# Nanobody mutations at the Csm2 interface

The target is the bacterial CRISPR type III A-associated protein Csm2.

Target sequence: MAFQHASLANGRWRTLSLAEQLGNIGSEVHRARLAQHTNEQRFLAARDRALELFELTLADPRWKGRLREIARVLEVFCDAVTGGKEYDSSLESLEKYFDHFALAARK

Starting nanobody, numbered sequentially rather than by an antibody scheme: EVQLVESGGGLVQPGGSLTLSCAASGFTISGYFLAWYRQAPGKKRELVAFILSDGTTDYMDSVKGRFTISRDNAKNSVYLQMNSLRAEDTAVYYCAALNRRRGLISWGQGTLVTVSS

Predicted starting complex, target first:
């Protein structure tokens, strides 16, 4: 499946720090949380964008030492958007994790 | 309807090799994020290796250089070549596919790899 953000896949994403990349993912997680029970179309769109950004982050070779953590966060996200049955995950709790990186990226 | 079926697990001595296979049905694996995970008794499931939709691969540090993930789109299958096996590689190995349009990870049933003398 081709990336929806082709320009991000080709360069600009890899100029961002890990904190900036995770902050961008967190923005989509936030949008998904706001729409989760109120607007299914917006929820699904934010979910799909977050998943694309996760793949771009996993593809970034600078984060090889962090792959276990990043992959776990992706697992938790997928669990949260499908009902939380495996990890008792919620988008609210996951959003707090991402808030740390969004704040760090703004320094 | 979506199924992933692992095979190729078994008992092997330290230093040995195994090839795990994962046959997909109900969807075409091209363009998917595909991964192998493993779960040792009493442990959380952990990522071992992945291949992204664009073909990028990576591995957890403890298996890097020993394991190779690959896919064969014509056979709709994902593979994990495991060389220089160690006792700590003993686990049930799971094939996984991420469907970005459905926001879910599909899991296989797992195949047991036991590394013991």
């Amino acid at each position: 499946m081709a990336f929806q953000h082709a320009s991000l896949a080709n360069g600009r994403w890899r100029t961002l720090s890990l904190a900036e990349q995770l902050g961008n993912i967190g923005s989509e997680v936030h949008r998904a949380r706001l729409a989760q029970h109120t607007n299914e179309q917006r929820f699904l769109a934010a979910r799909d964008r977050a998943l694309e950004l996760f793949e771009l982050t996993l593809a970034d070779p600078r984060w090889k030492g962090r792959l276990r953590e990043i992959a776990r966060v992706l697992e938790v996200f997928c669990d949260a958007v499908t009902g939380g049955k495996e990890y008792d995950s919620s988008l609210e709790s996951l959003e707090k994790y991402f808030d740390h990186f969004a704040l760090a990226a703004r320094k | 309807e979506v199924q992933l079926v692992e095979s190729g697990g078994g008992l092997v001595q330290p230093g040995g090799s195994l090839t795990l296979s994962c046959a997909a049905s109900g969807f075409t694996i091209s363009g998917y994020f595909l991964a192998w995970y493993r779960q040792a008794p009493g442990k959380k499931r952990e990522l071992v290796a992945f291949i992204l939709s664009d073909g990028t691969t990576d591995y957890m540090d403890s298996v890097k250089g020993r394991f190779t993930i690959s896919r064969d789109n014509a056979k709709n299958s994902v593979y994990l070549q495991m060389n220089s096996l160690r006792a700590e590689d003993t686990a049930v190995y799971y094939c996984a596919a991420l469907n970005r349009r459905r926001g879910l990870i599909s899991w296989g049933q797992g195949t047991l790899v036991t590394v013991s003398s």

All structures and binding effects here are computed predictions, not measurements.

1. The first round mutates binder D to N at position 58, in CDR2, where the aspartate rests against target L67 and forms a salt bridge with target K64. Predicted affinity rises, and this variant becomes the parent, the design on which further mutations are made. N58 keeps the L67 contact without the salt bridge, and binder R100 now reaches target E52. A neutral amide may be easier to bury beside a leucine than a carboxylate is.

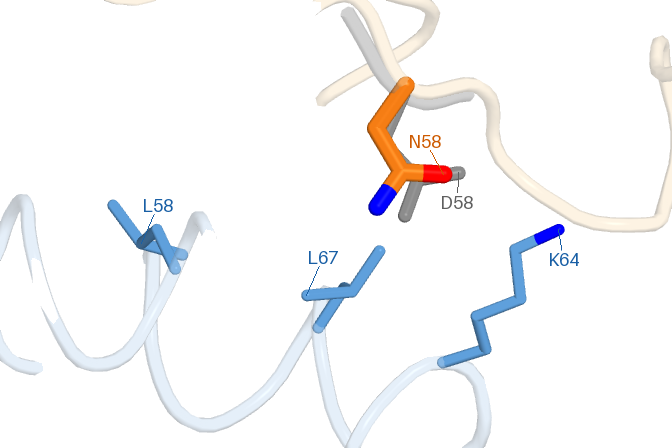
D to N at position 58 near target L58, K64 and L67, with the old side chain gray, the new one orange and target residues blue. These views use one predicted model apiece and draw its polar contacts as dashes; the text follows the consensus of the predictions, so the two can differ.

2. N to S at position 58 is paired with G to A at position 103, in CDR3. The asparagine lies against target L67, while the glycine only grazes target R47, L51, C78, V81 and T82. The pair is predicted to be deleterious, so the parent stays. A103 meets target R47, but S58 hardly reaches L67 and binder M60 loses target R68. The shorter serine may give up more packing than the alanine adds.

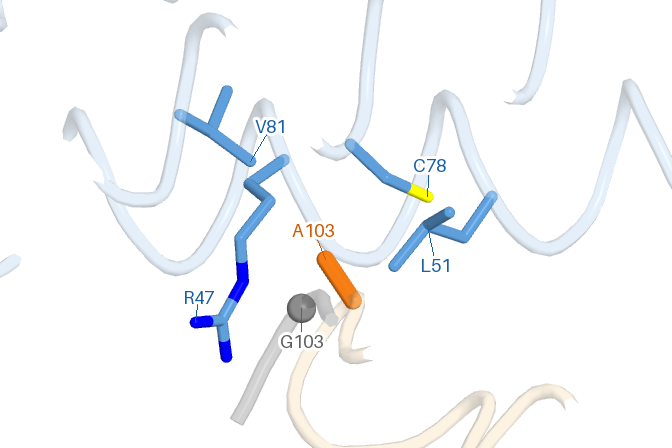
G to A at position 103, with target R47, L51, C78 and V81.

3. This round combines F to M at position 33, in CDR1, with G to A at position 103. The phenylalanine ring covers target E55, L58 and L74, whereas the glycine makes only glancing contacts. Predicted affinity falls. A103 again meets target R47, but M33 keeps only target L58, and binder L52 slips from L58 to E55. A flexible methionine probably covers this largely nonpolar patch less well than a broad ring.

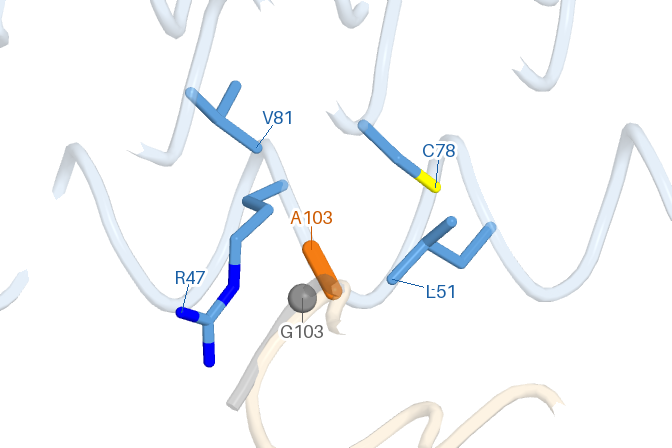
Target R47, L51, C78 and V81 around G to A at position 103.

4. The mutations are L to K at position 52 and L to K at position 104. Binder L52 sits on target L58 and A59, and L104 brushes target C78 and T82. Together they are predicted to be strongly deleterious. No reliable binding pose emerges, so there are no new contacts to read. Placing a charge against the nonpolar L58 and A59 is one plausible cost.

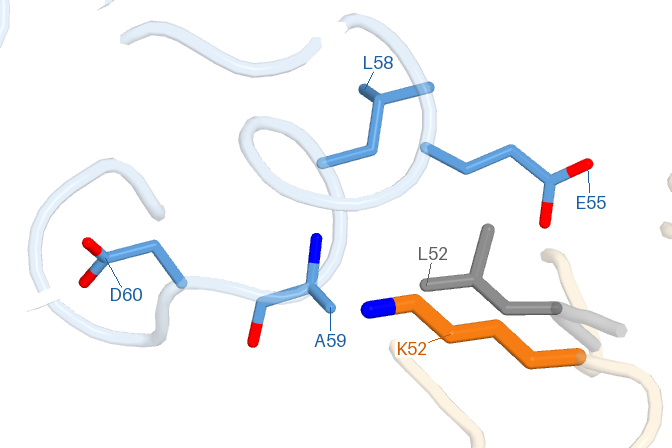
L to K at position 52, overlaid on the parent's pose, with target E55, L58, A59 and D60.

5. Two CDR2 residues change, F to W at position 50 and L to Q at position 52. Both lean on target L58, with F50 also reaching L67 and L52 reaching A59. Predicted affinity falls sharply, and the complex cannot be modelled with confidence. The larger ring may crowd this patch, or the polar glutamine may weaken its hydrophobic cover.

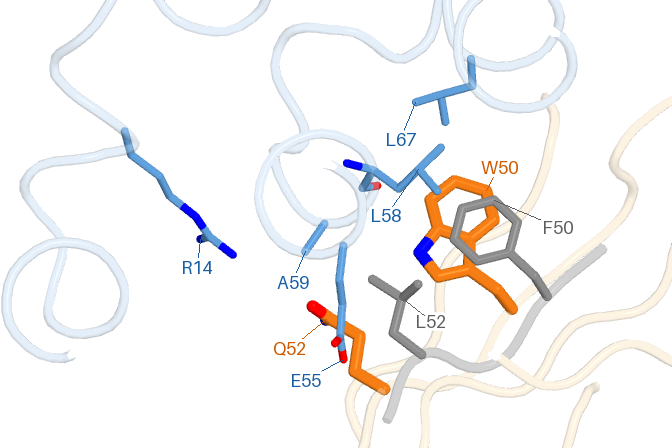
F to W at position 50 and L to Q at position 52, near target E55, L58, A59 and L67.

6. In CDR3, G to L at position 103 comes with L to Q at position 104. Both old residues make only light contacts, including with target C78 and T82. The combination is predicted to be highly deleterious. L103 presses against target R47, L51 and V81, Q104 skims T82, and binder R100 loses target E52. The contacts do not explain so large a loss, though leucine may be too bulky for this point in the loop.

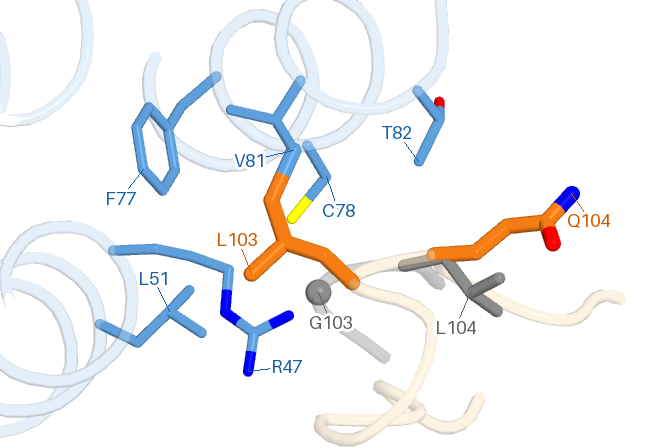
G to L at position 103 and L to Q at position 104, near target R47, L51, V81 and T82.

7. R to T at position 102 accompanies G to A at position 103. The arginine grazes target R47 and T82, and the glycine lies loosely over the same area. This pair is predicted to be beneficial, and both mutations enter the parent. T102 makes a backbone hydrogen bond to target R47, against which A103 also packs. Elsewhere, binder N58 hydrogen bonds to the backbone of target L58, and binder L52 and L98 gain target E55 and C78, respectively. Removing a positive charge near R47 and stiffening the loop could both help.

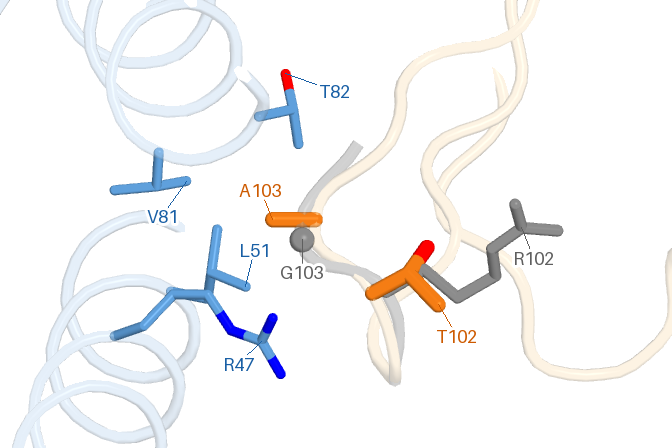
R to T at position 102 and G to A at position 103, with target R47, L51, V81 and T82.

8. Next come R to Q at position 100 and R to I at position 101. R100 forms a salt bridge with target E55, and R101 has a backbone hydrogen bond to target R47. Predicted affinity falls steeply. I101 keeps the backbone bond, but Q100 offers E55 only a hydrogen bond, and binder L47 and N58 lose their links to target A71 and L58. Giving up the charge pair without adding packing is a likely cost, although the isoleucine may contribute.

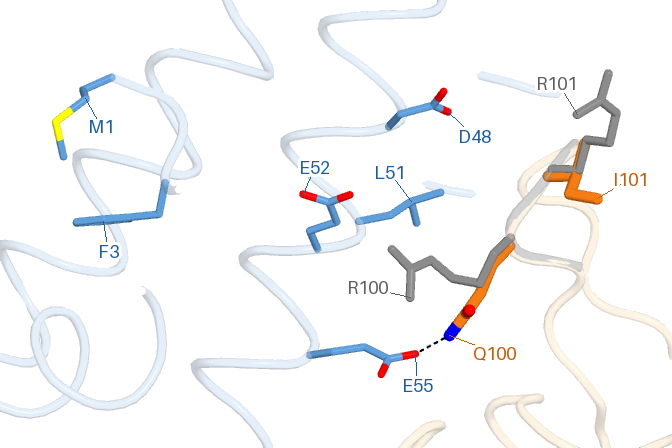
R to Q at position 100 and R to I at position 101, near target D48, L51, E52 and E55.

9. Y to R at position 32 is tried with A to G at position 103. Y32 has no persistent contact with the target, while A103 rests on target R47. The result is predicted to be strongly deleterious. R32 finds no lasting partner either, G103 makes only faint contacts, and binder T102 loses its backbone bond to R47. Glycine may loosen the loop, but an indirect effect of R32 cannot be excluded.

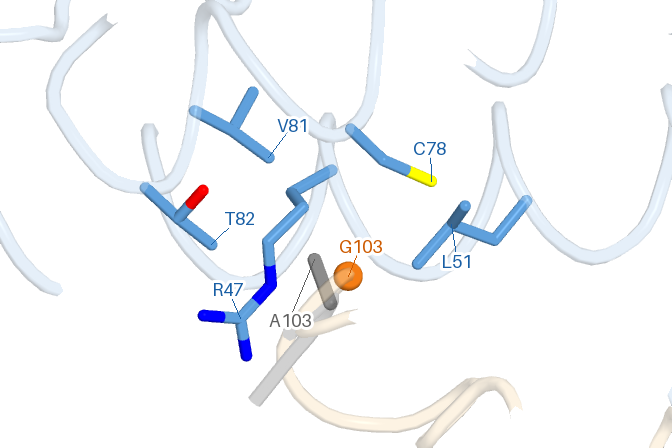
A to G at position 103, with target R47, L51, C78, V81 and T82.

10. A single mutation, L to I at position 104, alters a side chain that lies against target T82. It is predicted to be roughly neutral, and the parent keeps its leucine. I104 only brushes T82, which suggests that close packing here contributes little.

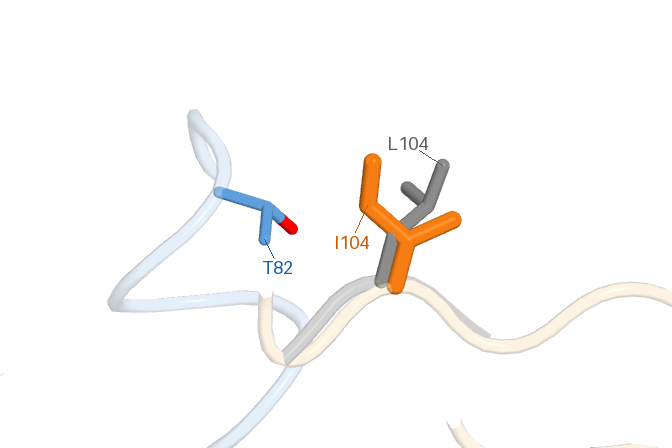
L to I at position 104 beside target T82.

11. I to Q at position 105 replaces a CDR3 side chain that packs against target C78. Predicted affinity falls by a large margin. Q105 still contacts C78 and adds a hydrogen bond to the backbone of target E75, while binder D54 ends up near the like-charged target E55. The new bond probably does not repay the cost of burying a polar amide in place of a hydrophobic group.

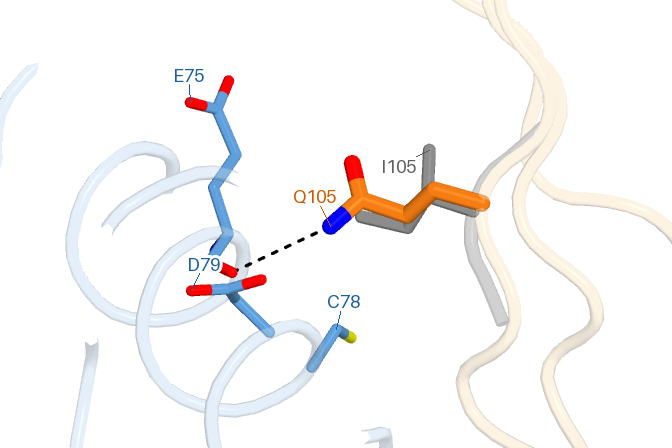
I to Q at position 105, with target E75, C78 and D79.

12. This round joins N to L at position 58 with L to D at position 98. Binder N58 bonds to the backbone of target L58 and touches L67, and binder L98 sits on target L74 and C78. The mutations are predicted to be severely deleterious, leaving no dependable pose. A carboxylate facing that nonpolar surface is a likely penalty, and a leucine side chain cannot make the asparagine's hydrogen bond.

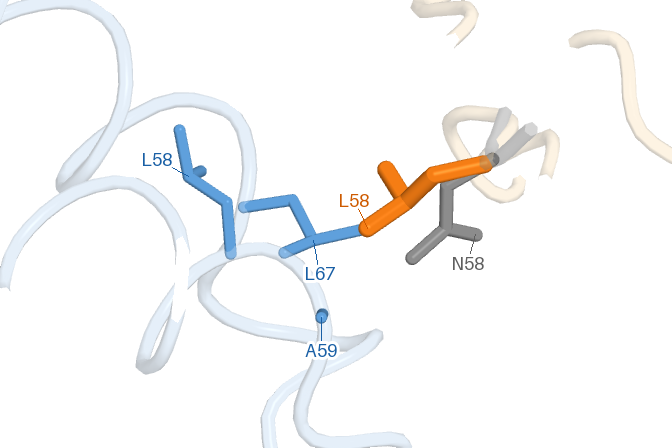
N to L at binder position 58, overlaid on the parent's pose, with target L58, A59 and L67.

13. F to V at position 33 is combined with T to R at position 102. F33 spans target E55, L58 and L74, and T102 holds target R47 through a backbone hydrogen bond. A large fall in predicted affinity follows, and the binder's placement becomes uncertain. Valine may be too short to stand in for the ring, and arginine would return a positive charge to the vicinity of R47.

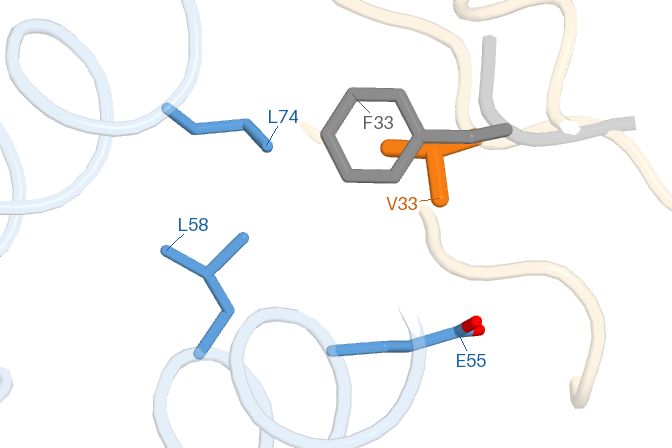
F to V at position 33, with target E55, L58 and L74.

14. Here the mutations are F to Y at position 50 and L to W at position 104, whose parent residues contact target L58 and T82, respectively. They are predicted to be deleterious. Y50 hydrogen bonds to the backbone of target L58 and packs against L58 and L67, while W104 stays on T82. However, binder L47 loses target A71 and binder L52 loses target E55, so the larger rings may fit at their neighbours' expense.

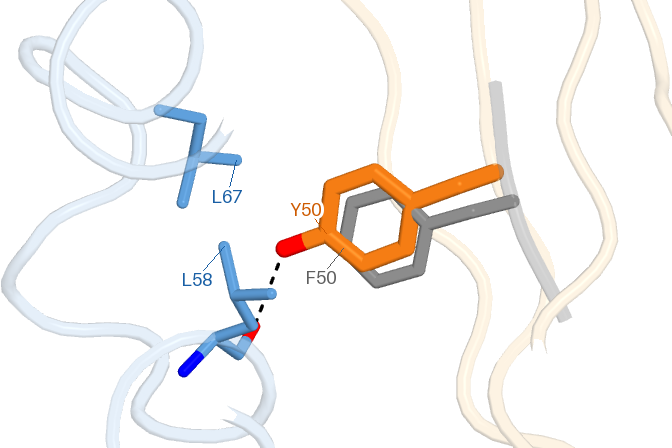
F to Y at position 50 beside target L58 and L67.

15. F to I at position 50 goes with A to S at position 103. In the parent, F50 lies on target L58 and A103 on target R47. Predicted affinity falls with this pair. I50 scarcely reaches L58, and S103 contacts target C78 instead of R47. Binder F33 also loses L58, and S53 loses a backbone bond to target E55. Thinner cover over L58 is a plausible cause, though the serine may share responsibility.

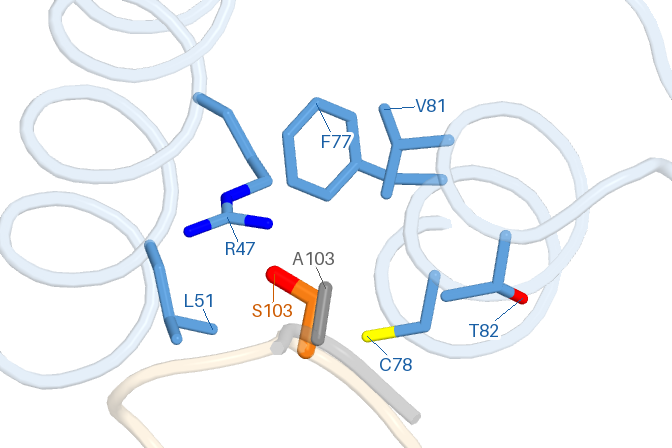
A to S at position 103, near target R47, L51, C78 and V81.

16. R to V at position 100 and A to W at position 103 replace the residues that pair with target E55 and pack against target R47, respectively. The variant is predicted to be strongly deleterious and yields no trustworthy pose. Valine can neither form the salt bridge nor reach far for other packing, and tryptophan probably overfills the space around the alanine.

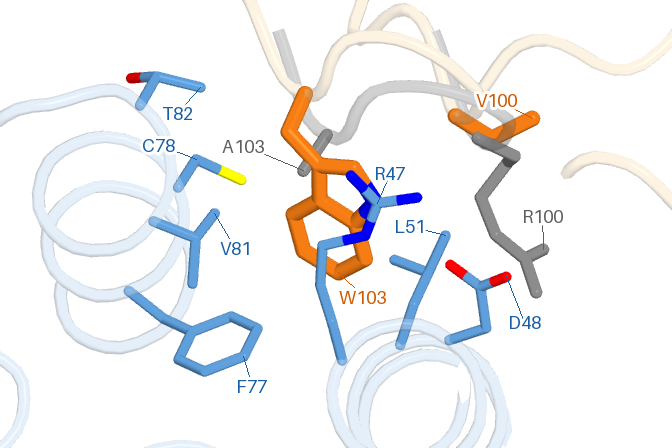
R to V at position 100 and A to W at position 103, near target R47, L51, C78 and V81.

17. R to Y at position 100 is made alongside L to Q at position 104. R100 lies along target E55 and forms a salt bridge with it, and L104 touches target T82. Predicted affinity rises, and both mutations are carried forward. Y100 spreads across target E55, L58 and L74, while Q104 only skims T82. The pose shifts: binder F33 trades target E55 and L74 for A71, binder L47 and F50 engage target R68, and binder E46 loses its salt bridge to R68. Aromatic packing may more than replace the lost charge pairs, although the tyrosine is not tested alone.

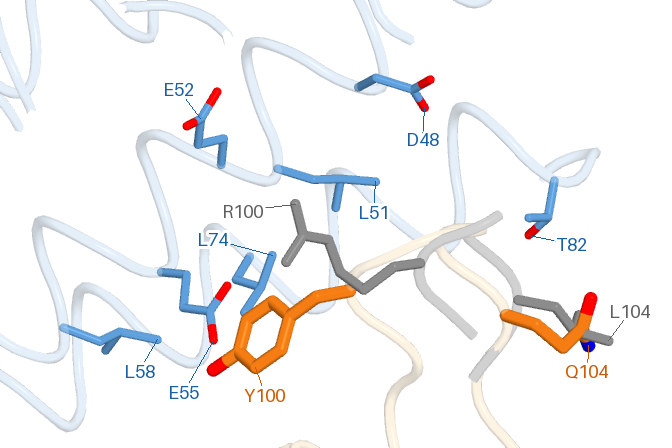
R to Y at position 100 and L to Q at position 104, near target E55, L58, L74 and T82.

18. Y to R at position 100 is coupled with A to G at position 103. Y100 covers target E55, L58 and L74, and A103 now sits on target L51 and C78. There is a steep fall in predicted affinity. R100 regains the salt bridge with E55 but packs against neither leucine, G103 makes only slight contact, and binder T102 loses its bond to target R47. As in round 9, glycine may unsettle the loop, here compounded by loss of the ring.

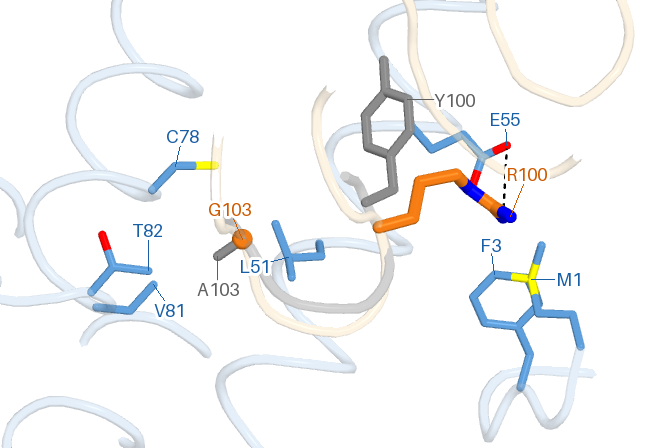
Y to R at position 100 and A to G at position 103, near target L51, E55, C78 and T82.

19. F to V at position 50 is paired with A to R at position 103. F50 contacts target L67, R68 and A71, and A103 is tucked against target L51 and C78. The pair is predicted to be highly deleterious, and the parent is retained. No convincing pose is found. Valine likely leaves a gap where the ring was, while arginine would bring bulk and positive charge close to target R47.

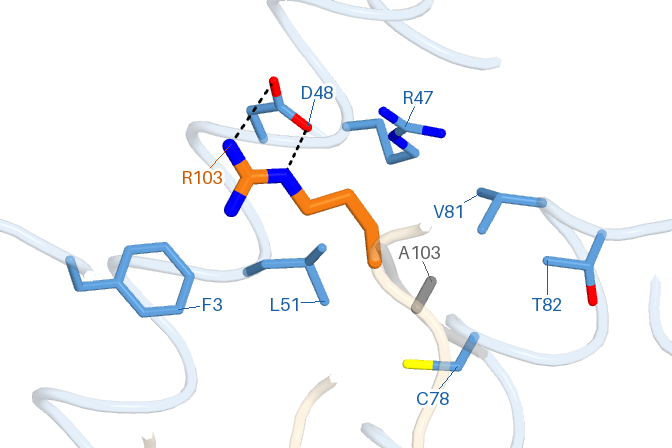
A to R at position 103, near target R47, D48, L51 and C78.

The best design is the one from round 17, with a confidently modelled interface and a predicted affinity far above that of the starting nanobody. It carries D to N at position 58, R to Y at position 100, R to T at position 102, G to A at position 103 and L to Q at position 104.

Final sequence: EVQLVESGGGLVQPGGSLTLSCAASGFTISGYFLAWYRQAPGKKRELVAFILSDGTTNYMDSVKGRFTISRDNAKNSVYLQMNSLRAEDTAVYYCAALNYRTAQISWGQGTLVTVSS

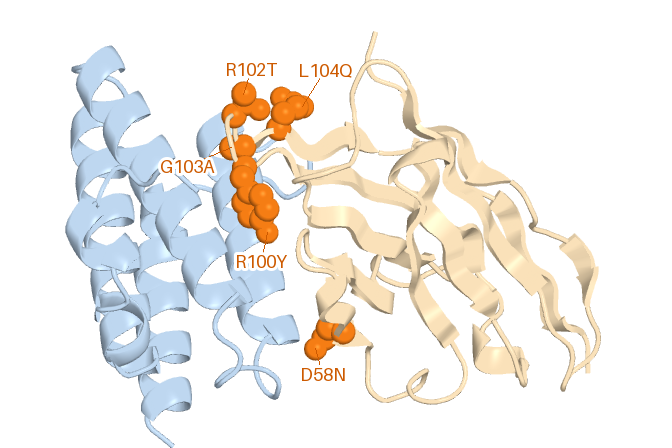
The whole final complex, with the target pale blue, the binder pale orange and side chains that differ from the start as orange spheres.

The predictions favor a binder that covers the nonpolar helical surface formed by target L51, L58, L67, A71, L74 and C78. Aromatic side chains at binder positions 33, 50 and 100 supply much of that cover, supported by aliphatic L52, L98 and I105. Polar contacts complete the interface: binder Y37 hydrogen bonds to target E75, R45 pairs with target E86, and L47 and T102 make backbone bonds to target R68 and R47. The framework residues among these are never mutated, so their importance is inferred from the structure alone.

The favored choices elsewhere are a neutral asparagine at position 58 and threonine at 102 together with a small alanine at 103, while position 104 appears more permissive. The predictions argue against glutamine at 105 and, less directly because the mutations come in pairs, against polar or charged residues at 52 and 98, replacing the phenylalanines at 33 and 50, and glycine or bulky side chains at 103. An added hydrogen bond or salt bridge is not expected to help if it costs hydrophobic packing.